An aspartate, next to a leucine in a loop, stands out among the largely nonpolar residues of this site. The target is a DUF5666 domain-containing protein from Verrucomicrobiota, possibly just one domain of it, and the binder is a nanobody. All structures and binding outcomes here come from prediction rather than measurement.

Target sequence: MNLIYGEIVEVEVEDGMRFGNVTVSGAMKKVSLDLVQDVKKGDKVLLCDGVAIAKSNDSQITNFGNHVLGDSR

Starting nanobody: QVQLVESGGGLVQAGGSLRLSCAASGSDKIFNTMGWYRQAPGKQREVVATSFSPDFFIYADSVKGRFTISRDNDKNTVDLQMNNLKPEDTADYYCRATDLLPGWIQIFYWGQGTQVTVSS

Computed backbone of the complex, before any changes:
């Protein structure tokens, strides 16, 4: 299981399934978009084994340490 | 050659439960993903749940809290426990396994499907 970030260049549909052409470390790769919603050109996605599993900009609250000041924890 | 065989489908009343099973044969490999898709009449095929490992799973929003995927790499199986079934869960359910080859070339293997009907 390999986790890496990529950036969406183009979204396409093949045989009823959504795929993305993404840049990963300077190379173009084709990845599955089955598990993510509303991705578009320019979005950064977290990839696991050629499958996008999350958008990096909004979906990682627990790993980002999202704290609300004045809230009891 | 790889074959995926689903079982466990059937007719159940709303609120009931079913357990689907999928066994892979014809290969000793551990697939990159194993998961479940479904297709209702007149609708596009959609993901239900995907397993990347025995302890990493991602679910469609519509089934979270009701369905549980499990994967056993030793038996090369993936199961789907479906609880609190609703009429909108009625569909053909397909097992899928994925190999990721060099160059990120994805090879998909599909089962024949098993029908789940949830009566109101």
């Amino acid at each position: 299981m390999n986790l890496i970030y990529g950036e969406i260049v183009e979204v396409e549909v093949e045989d009823g399934m959504r795929f993305g052409n993404v840049t990963v470390s300077g190379a173009m790769k084709k990845v599955s978009l089955d598990l993510v919603q509303d991705v578009k050109k320019g979005d950064k996605v977290l990839l696991c084994d050629g499958v996008a599993i999350a958008k990096s900009n909004d979906s990682q609250i627990t790993n980002f340490g999202n704290h609300v000041l004045g809230d009891s924890r | 050659q790889v074959q995926l065989v689903e079982s466990g489908g059937g007719l159940v009343q709303a609120g009931g439960s079913l357990r689907l099973s999928c066994a892979a044969s014809g290969s000793d490999k551990i697939f990159n993903t194993m998961g479940w898709y479904r297709q209702a009449p007149g609708k596009q095929r959609e993901v239900v749940a995907t397993s990347f490992s025995p302890d990493f799973f991602i679910y469609a929003d519509s089934v979270k809290g009701r369905f549980t995927i499990s994967r056993d790499n030793d038996k090369n199986t993936v199961d789907l426990q479906m609880n609190n079934l609703k009429p909108e869960d009625t569909a053909d359910y397909y097992c899928r396994a994925t190999d990721l080859l060099p160059g990120w070339i994805q090879i998909f293997y599909w089962g024949q499907g098993t029908q789940v009907t949830v009566s109101s």

Numbering is sequential along each chain, not by an antibody scheme. At the start, the nanobody's framework Tyr37 and CDR3 Arg96 meet target Asp34, CDR2 lies against target Leu35, Cys48, Val51 and Ile53, and CDR3 reaches across the target's strands. Each design mutates the baseline, the best nanobody so far.

## Design 1: Ile58 to Glu

Status of Ile58 to Glu in CDR2: predicted affinity falls sharply from the baseline. Ile58 rests against target Leu35 and Ile53, whereas the mutant cannot be placed reliably. A charge probably sits poorly against these hydrocarbon side chains.

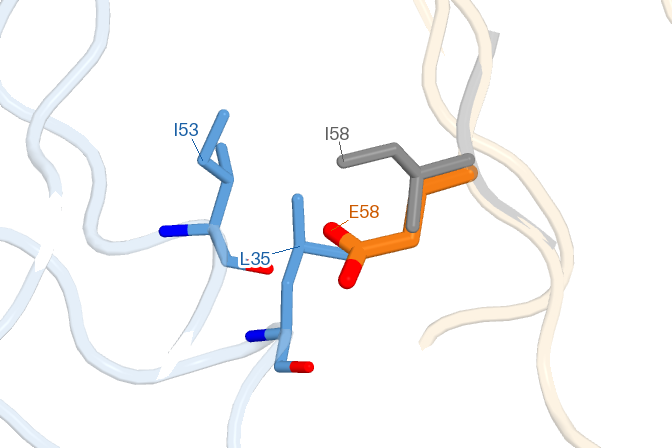
Ile58 to Glu, overlaid on the earlier pose, with the old side chain gray, the new one orange and target Leu35 and Ile53 blue. Here and below, any dashes link polar atoms that lie close in one sampled model; only those that persist from model to model count as bonds in the text.

## Design 2: Phe57 to Asn, Gln106 to Met

Phe57 to Asn in CDR2 with Gln106 to Met in CDR3 is predicted to improve binding. Neither residue at 57 makes a lasting target contact. Position 106 trades a hydrogen bond to the backbone of target Gly50 for packing against it, and binder Tyr37 gains contact with target Met17. Methionine's flexible, nonpolar chain may suit this spot, but neither mutation is tested alone. Both enter the baseline.

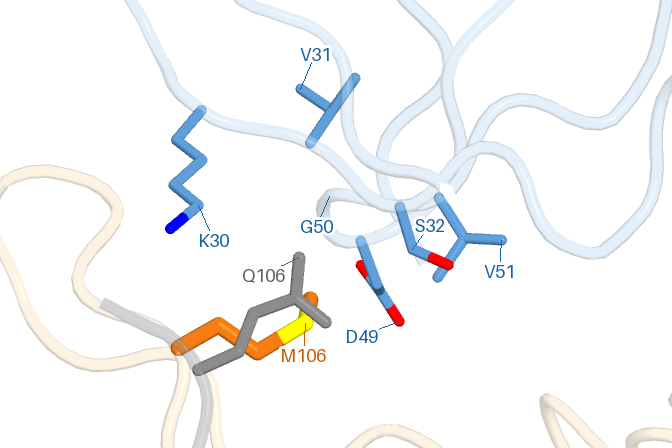
Gln106 to Met near target Val31, Ser32 and Gly50.

## Design 3: Asn32 to Thr

Asn32 to Thr in CDR1: modelled binding holds about steady. Both small polar side chains lie against target Asp49, so the exchange alters little. The baseline keeps Asn32.

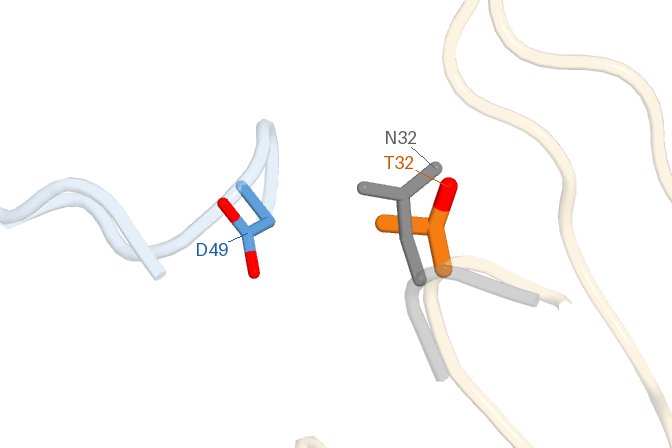
Asn32 to Thr beside target Asp49.

## Design 4: Thr50 to Phe

Status of Thr50 to Phe in CDR2: computed affinity is diminished. The ring keeps threonine's contact with target Leu35 and adds Val51, but the pose shifts. Binder Met106 moves from target Gly50 to Phe19, Val31 and Ser32, while binder Tyr37 loses target Met17 and binder Ile58 loses target Leu35. Phenylalanine seems too bulky here, and Thr50 stays.

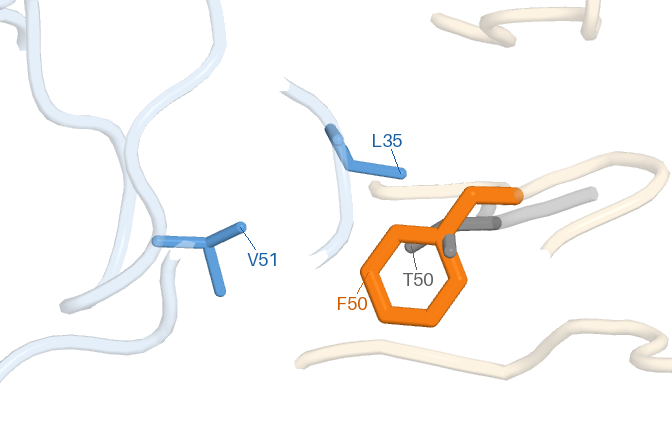
Thr50 to Phe with target Leu35 and Val51.

## Design 5: Phe52 to Trp

Phe52 to Trp in CDR2 is expected to weaken binding. Tryptophan keeps phenylalanine's contacts with target Leu35, Cys48, Val51 and Ile53, adds Met1 and Asp49, and hydrogen-bonds to the Cys48 backbone. These gains do not explain the loss, though the larger ring may fit less comfortably. Phe52 remains.

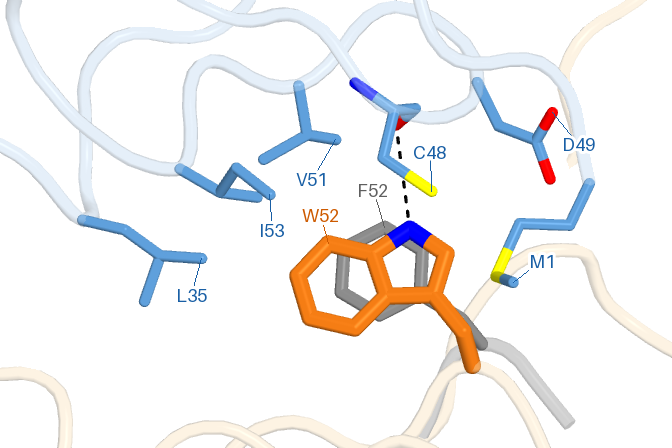
Phe52 to Trp among target Met1, Leu35, Cys48, Asp49, Val51 and Ile53.

## Design 6: Phe52 to Leu, Ile58 to Val

Phe52 to Leu with Ile58 to Val: predicted binding deteriorates. Leu52 retains only target Ile53 from the ring's contacts, and Val58 leaves target Leu35 and Ile53, just grazing Phe64. Shrinking both side chains probably leaves this hydrophobic patch poorly covered. Neither is kept.

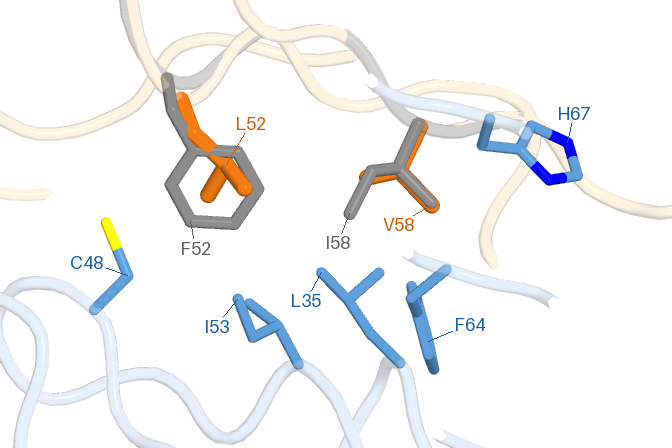
Phe52 to Leu and Ile58 to Val near target Leu35, Ile53 and Phe64, with the old binder overlaid on the new pose.

## Design 7: Phe52 to Leu

Status of Phe52 to Leu alone: modelled affinity drops below the baseline. Leucine reaches target Cys48 and Ile53 but misses Leu35 and Val51. Binder Ile58 also loses target Leu35, and binder Trp104 loses target Leu47. Gains elsewhere, including hydrogen bonds to target Asp49 and the Lys30 backbone, apparently cannot replace the ring's broad face. The baseline is unchanged.

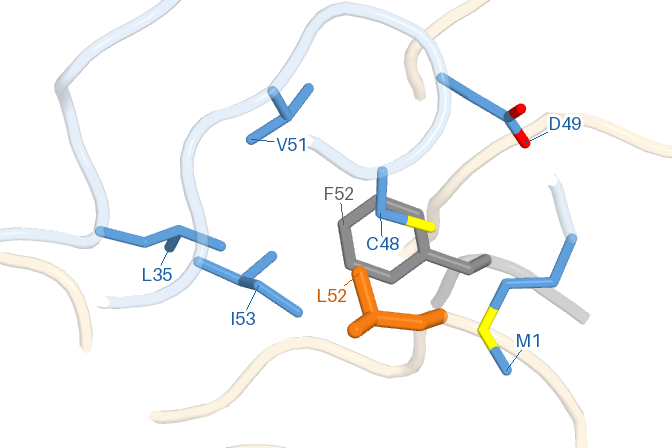
Phe52 to Leu with target Leu35, Cys48, Val51 and Ile53.

## Design 8: Thr33 to His

Thr33 to His in CDR1 is predicted to strengthen binding. Threonine only brushes target Val51, while histidine packs against it and hydrogen-bonds to the backbone of target Asp49. A ring bearing polar nitrogens can plausibly serve both needs. Binder Val47 gains target Asp34 and binder Met106 gains target Val31 and Ser32, although binder Trp104 loses target Gly50. His33 joins the baseline.

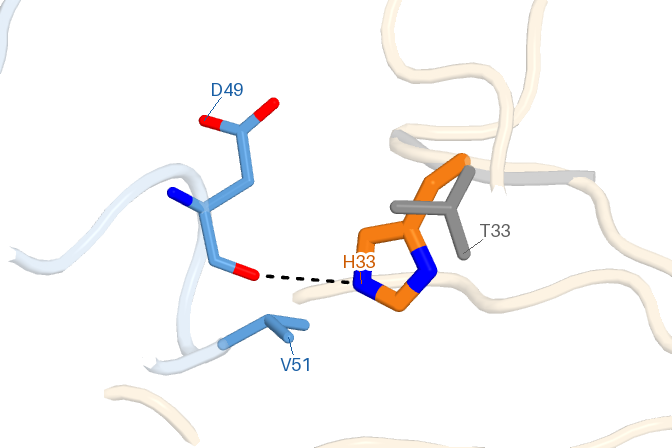
Thr33 to His beside target Asp49 and Val51.

## Design 9: Phe56 to Asn, Arg96 to Lys

Phe56 to Asn in CDR2 with Arg96 to Lys in CDR3: computed binding declines. Position 56 keeps target Met1 but exchanges Cys48 and Ile53 for Phe64. Lysine preserves the salt bridge to target Asp34. Lost aromatic packing is a likely cause, though lysine may also be a poorer partner than arginine. Both mutations are dropped.

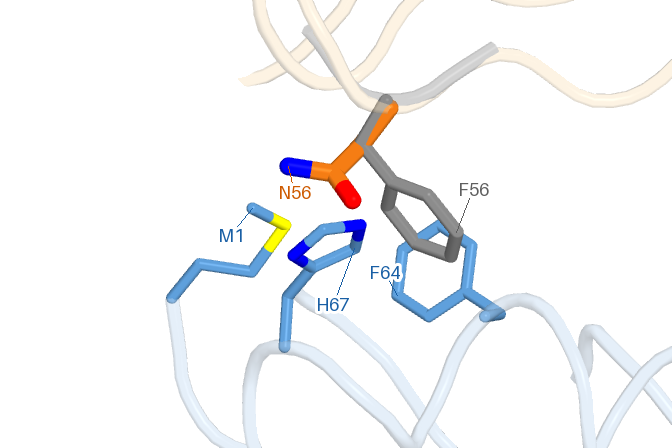
Phe56 to Asn near target Met1 and Phe64, with the old binder overlaid on the new pose.

## Design 10: Thr50 to Arg, Phe52 to Ile

Status of Thr50 to Arg with Phe52 to Ile: predicted affinity is greatly diminished. In the baseline, Thr50 now only skims target Leu35, while Phe52 spans the patch around it. The mutant has no dependable pose. Adding a long charged chain or removing the ring could each be responsible, and neither is kept.

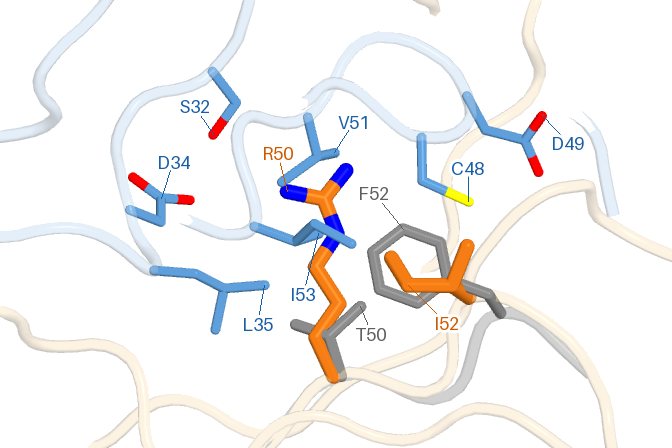
Thr50 to Arg and Phe52 to Ile, overlaid on the earlier pose, near target Leu35, Cys48, Val51 and Ile53.

## Design 11: Thr50 to Glu

Thr50 to Glu is expected to weaken binding severely. Threonine's light touch on target Leu35 gives way to an uncertain pose. Burying a carboxylate beside leucine is probably costly, so even a position with little contact can be sensitive. The baseline stands.

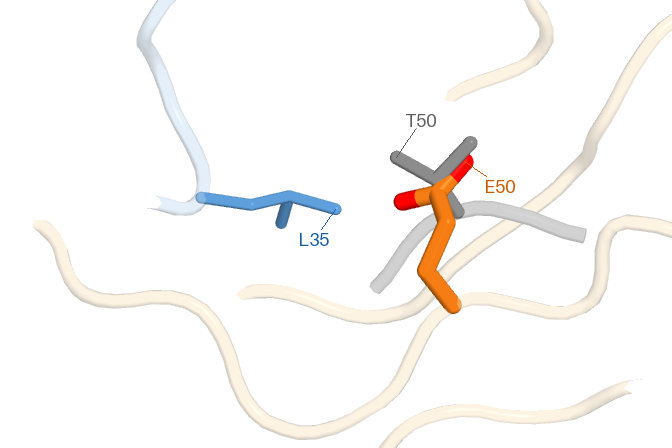
Thr50 to Glu beside target Leu35.

## Design 12: Thr50 to Ile

Thr50 to Ile: modelled binding improves over the baseline. The marginal contact with target Leu35 becomes firm packing. Isoleucine branches like threonine but is slightly larger and wholly nonpolar, so it probably fills the space without phenylalanine's bulk or glutamate's charge. Ile50 is carried forward.

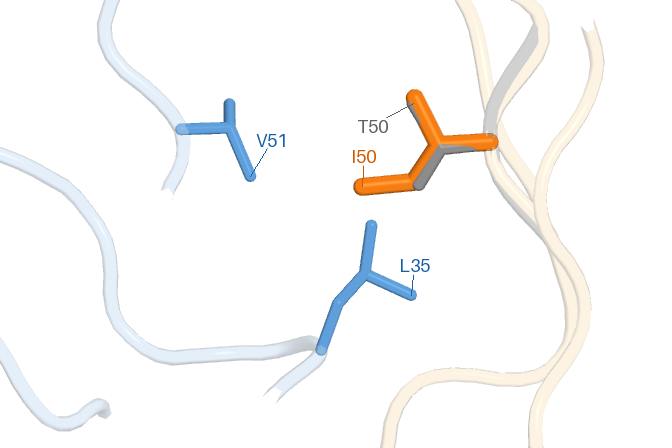
Thr50 to Ile near target Leu35 and Val51, with the old binder overlaid on the new pose.

## Design 13: Phe108 to Trp

Status of Phe108 to Trp in CDR3: computed affinity is reduced. Either ring lies against target Phe19, but with tryptophan present, binder Met106 loses its own contact there. The larger ring may crowd its neighbor. Phe108 is retained.

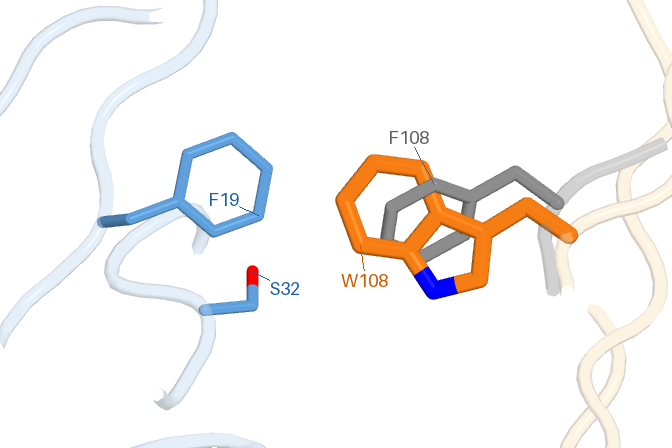
Phe108 to Trp near target Phe19 and Ser32.

## Design 14: His33 to Asn

His33 to Asn is predicted to weaken binding. The hydrogen bond to the target Asp49 backbone disappears, and contact with target Val51 becomes slight. Binder Trp104 regains target Gly50 as binder Met106 loses it, and binder Ile58 loses a contact with target Phe64. Like threonine, asparagine seems to lack histidine's reach and flat surface. His33 stays.

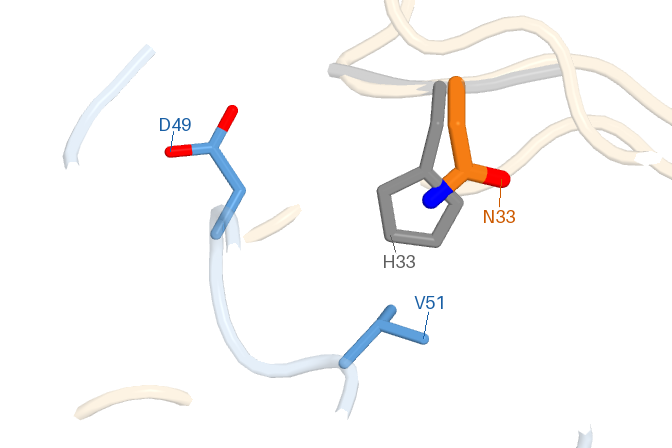
His33 to Asn beside target Asp49 and Val51.

## Design 15: Phe52 to Val, Asn57 to Ser

Phe52 to Val with Asn57 to Ser: expected binding deteriorates sharply. No convincing pose emerges. Asn57 has no stable target contact, whereas Phe52 covers target Leu35, Cys48, Val51 and Ile53, so the small valine is the likelier cause, though it is not tested alone. Neither mutation is adopted.

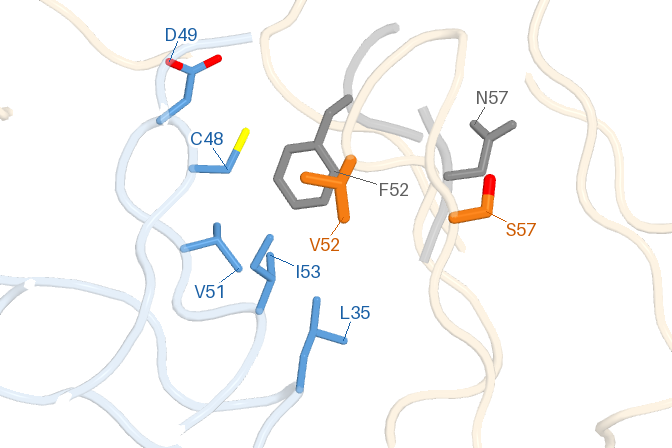
Phe52 to Val and Asn57 to Ser, with target Leu35, Cys48, Val51 and Ile53.

## Design 16: Ile50 to Phe, Met106 to Tyr

Status of Ile50 to Phe with Met106 to Tyr: predicted affinity falls far below the baseline. Position 50 still meets target Leu35. Tyr106 keeps target Val31 and Ser32 and hydrogen-bonds to the Ser32 and Gly50 backbones, but gives up methionine's packing on Phe19 and Gly50. Binder His33, Val47 and Phe56 lose target Val51, Asp34 and Ile53, respectively. The added bulk may unseat the interface, though the blame cannot be divided. Both are discarded.

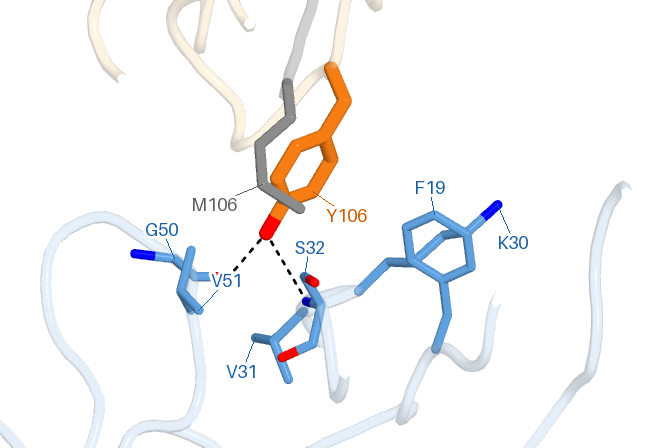
Met106 to Tyr among target Phe19, Val31, Ser32 and Gly50.

## What the predictions favor

The best nanobody is design 12, carrying Thr33 to His, Thr50 to Ile, Phe57 to Asn and Gln106 to Met. It is predicted to bind far better than the starting sequence, with a confidently modelled interface.

Final nanobody: QVQLVESGGGLVQAGGSLRLSCAASGSDKIFNHMGWYRQAPGKQREVVAISFSPDFNIYADSVKGRFTISRDNDKNTVDLQMNNLKPEDTADYYCRATDLLPGWIMIFYWGQGTQVTVSS

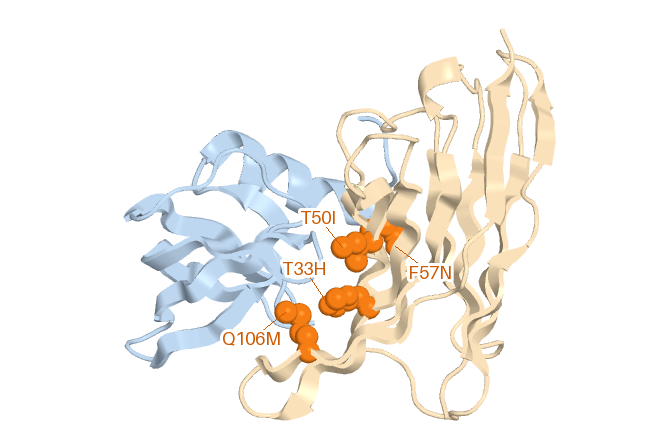
The final complex, with the target pale blue, the binder pale orange and the mutated side chains as orange spheres.

The predictions favor closely fitted nonpolar cover over target Leu35, Cys48, Val51 and Ile53. Binder position 52 does best with phenylalanine and position 50 with isoleucine, flanked by Phe56 and Ile58. At 33, histidine combines packing on target Val51 with a hydrogen bond to the Asp49 backbone.

Binder Tyr37 and Arg96 supply a hydrogen bond and a salt bridge to target Asp34, and binder Trp104 covers target Ile4, Val24, Lys29, Val31 and Leu47, though none of the three is varied alone. Target Phe19 is served by binder Phe108 and the flexible Met106, which is tested only alongside other mutations.

The models argue against glutamate at binder positions 50 and 58, smaller side chains at 33 and 52, phenylalanine at 50, and tryptophan at 52 or 108. Extra contacts are not enough: this target appears to favor side chains that fill their space while leaving their neighbors seated.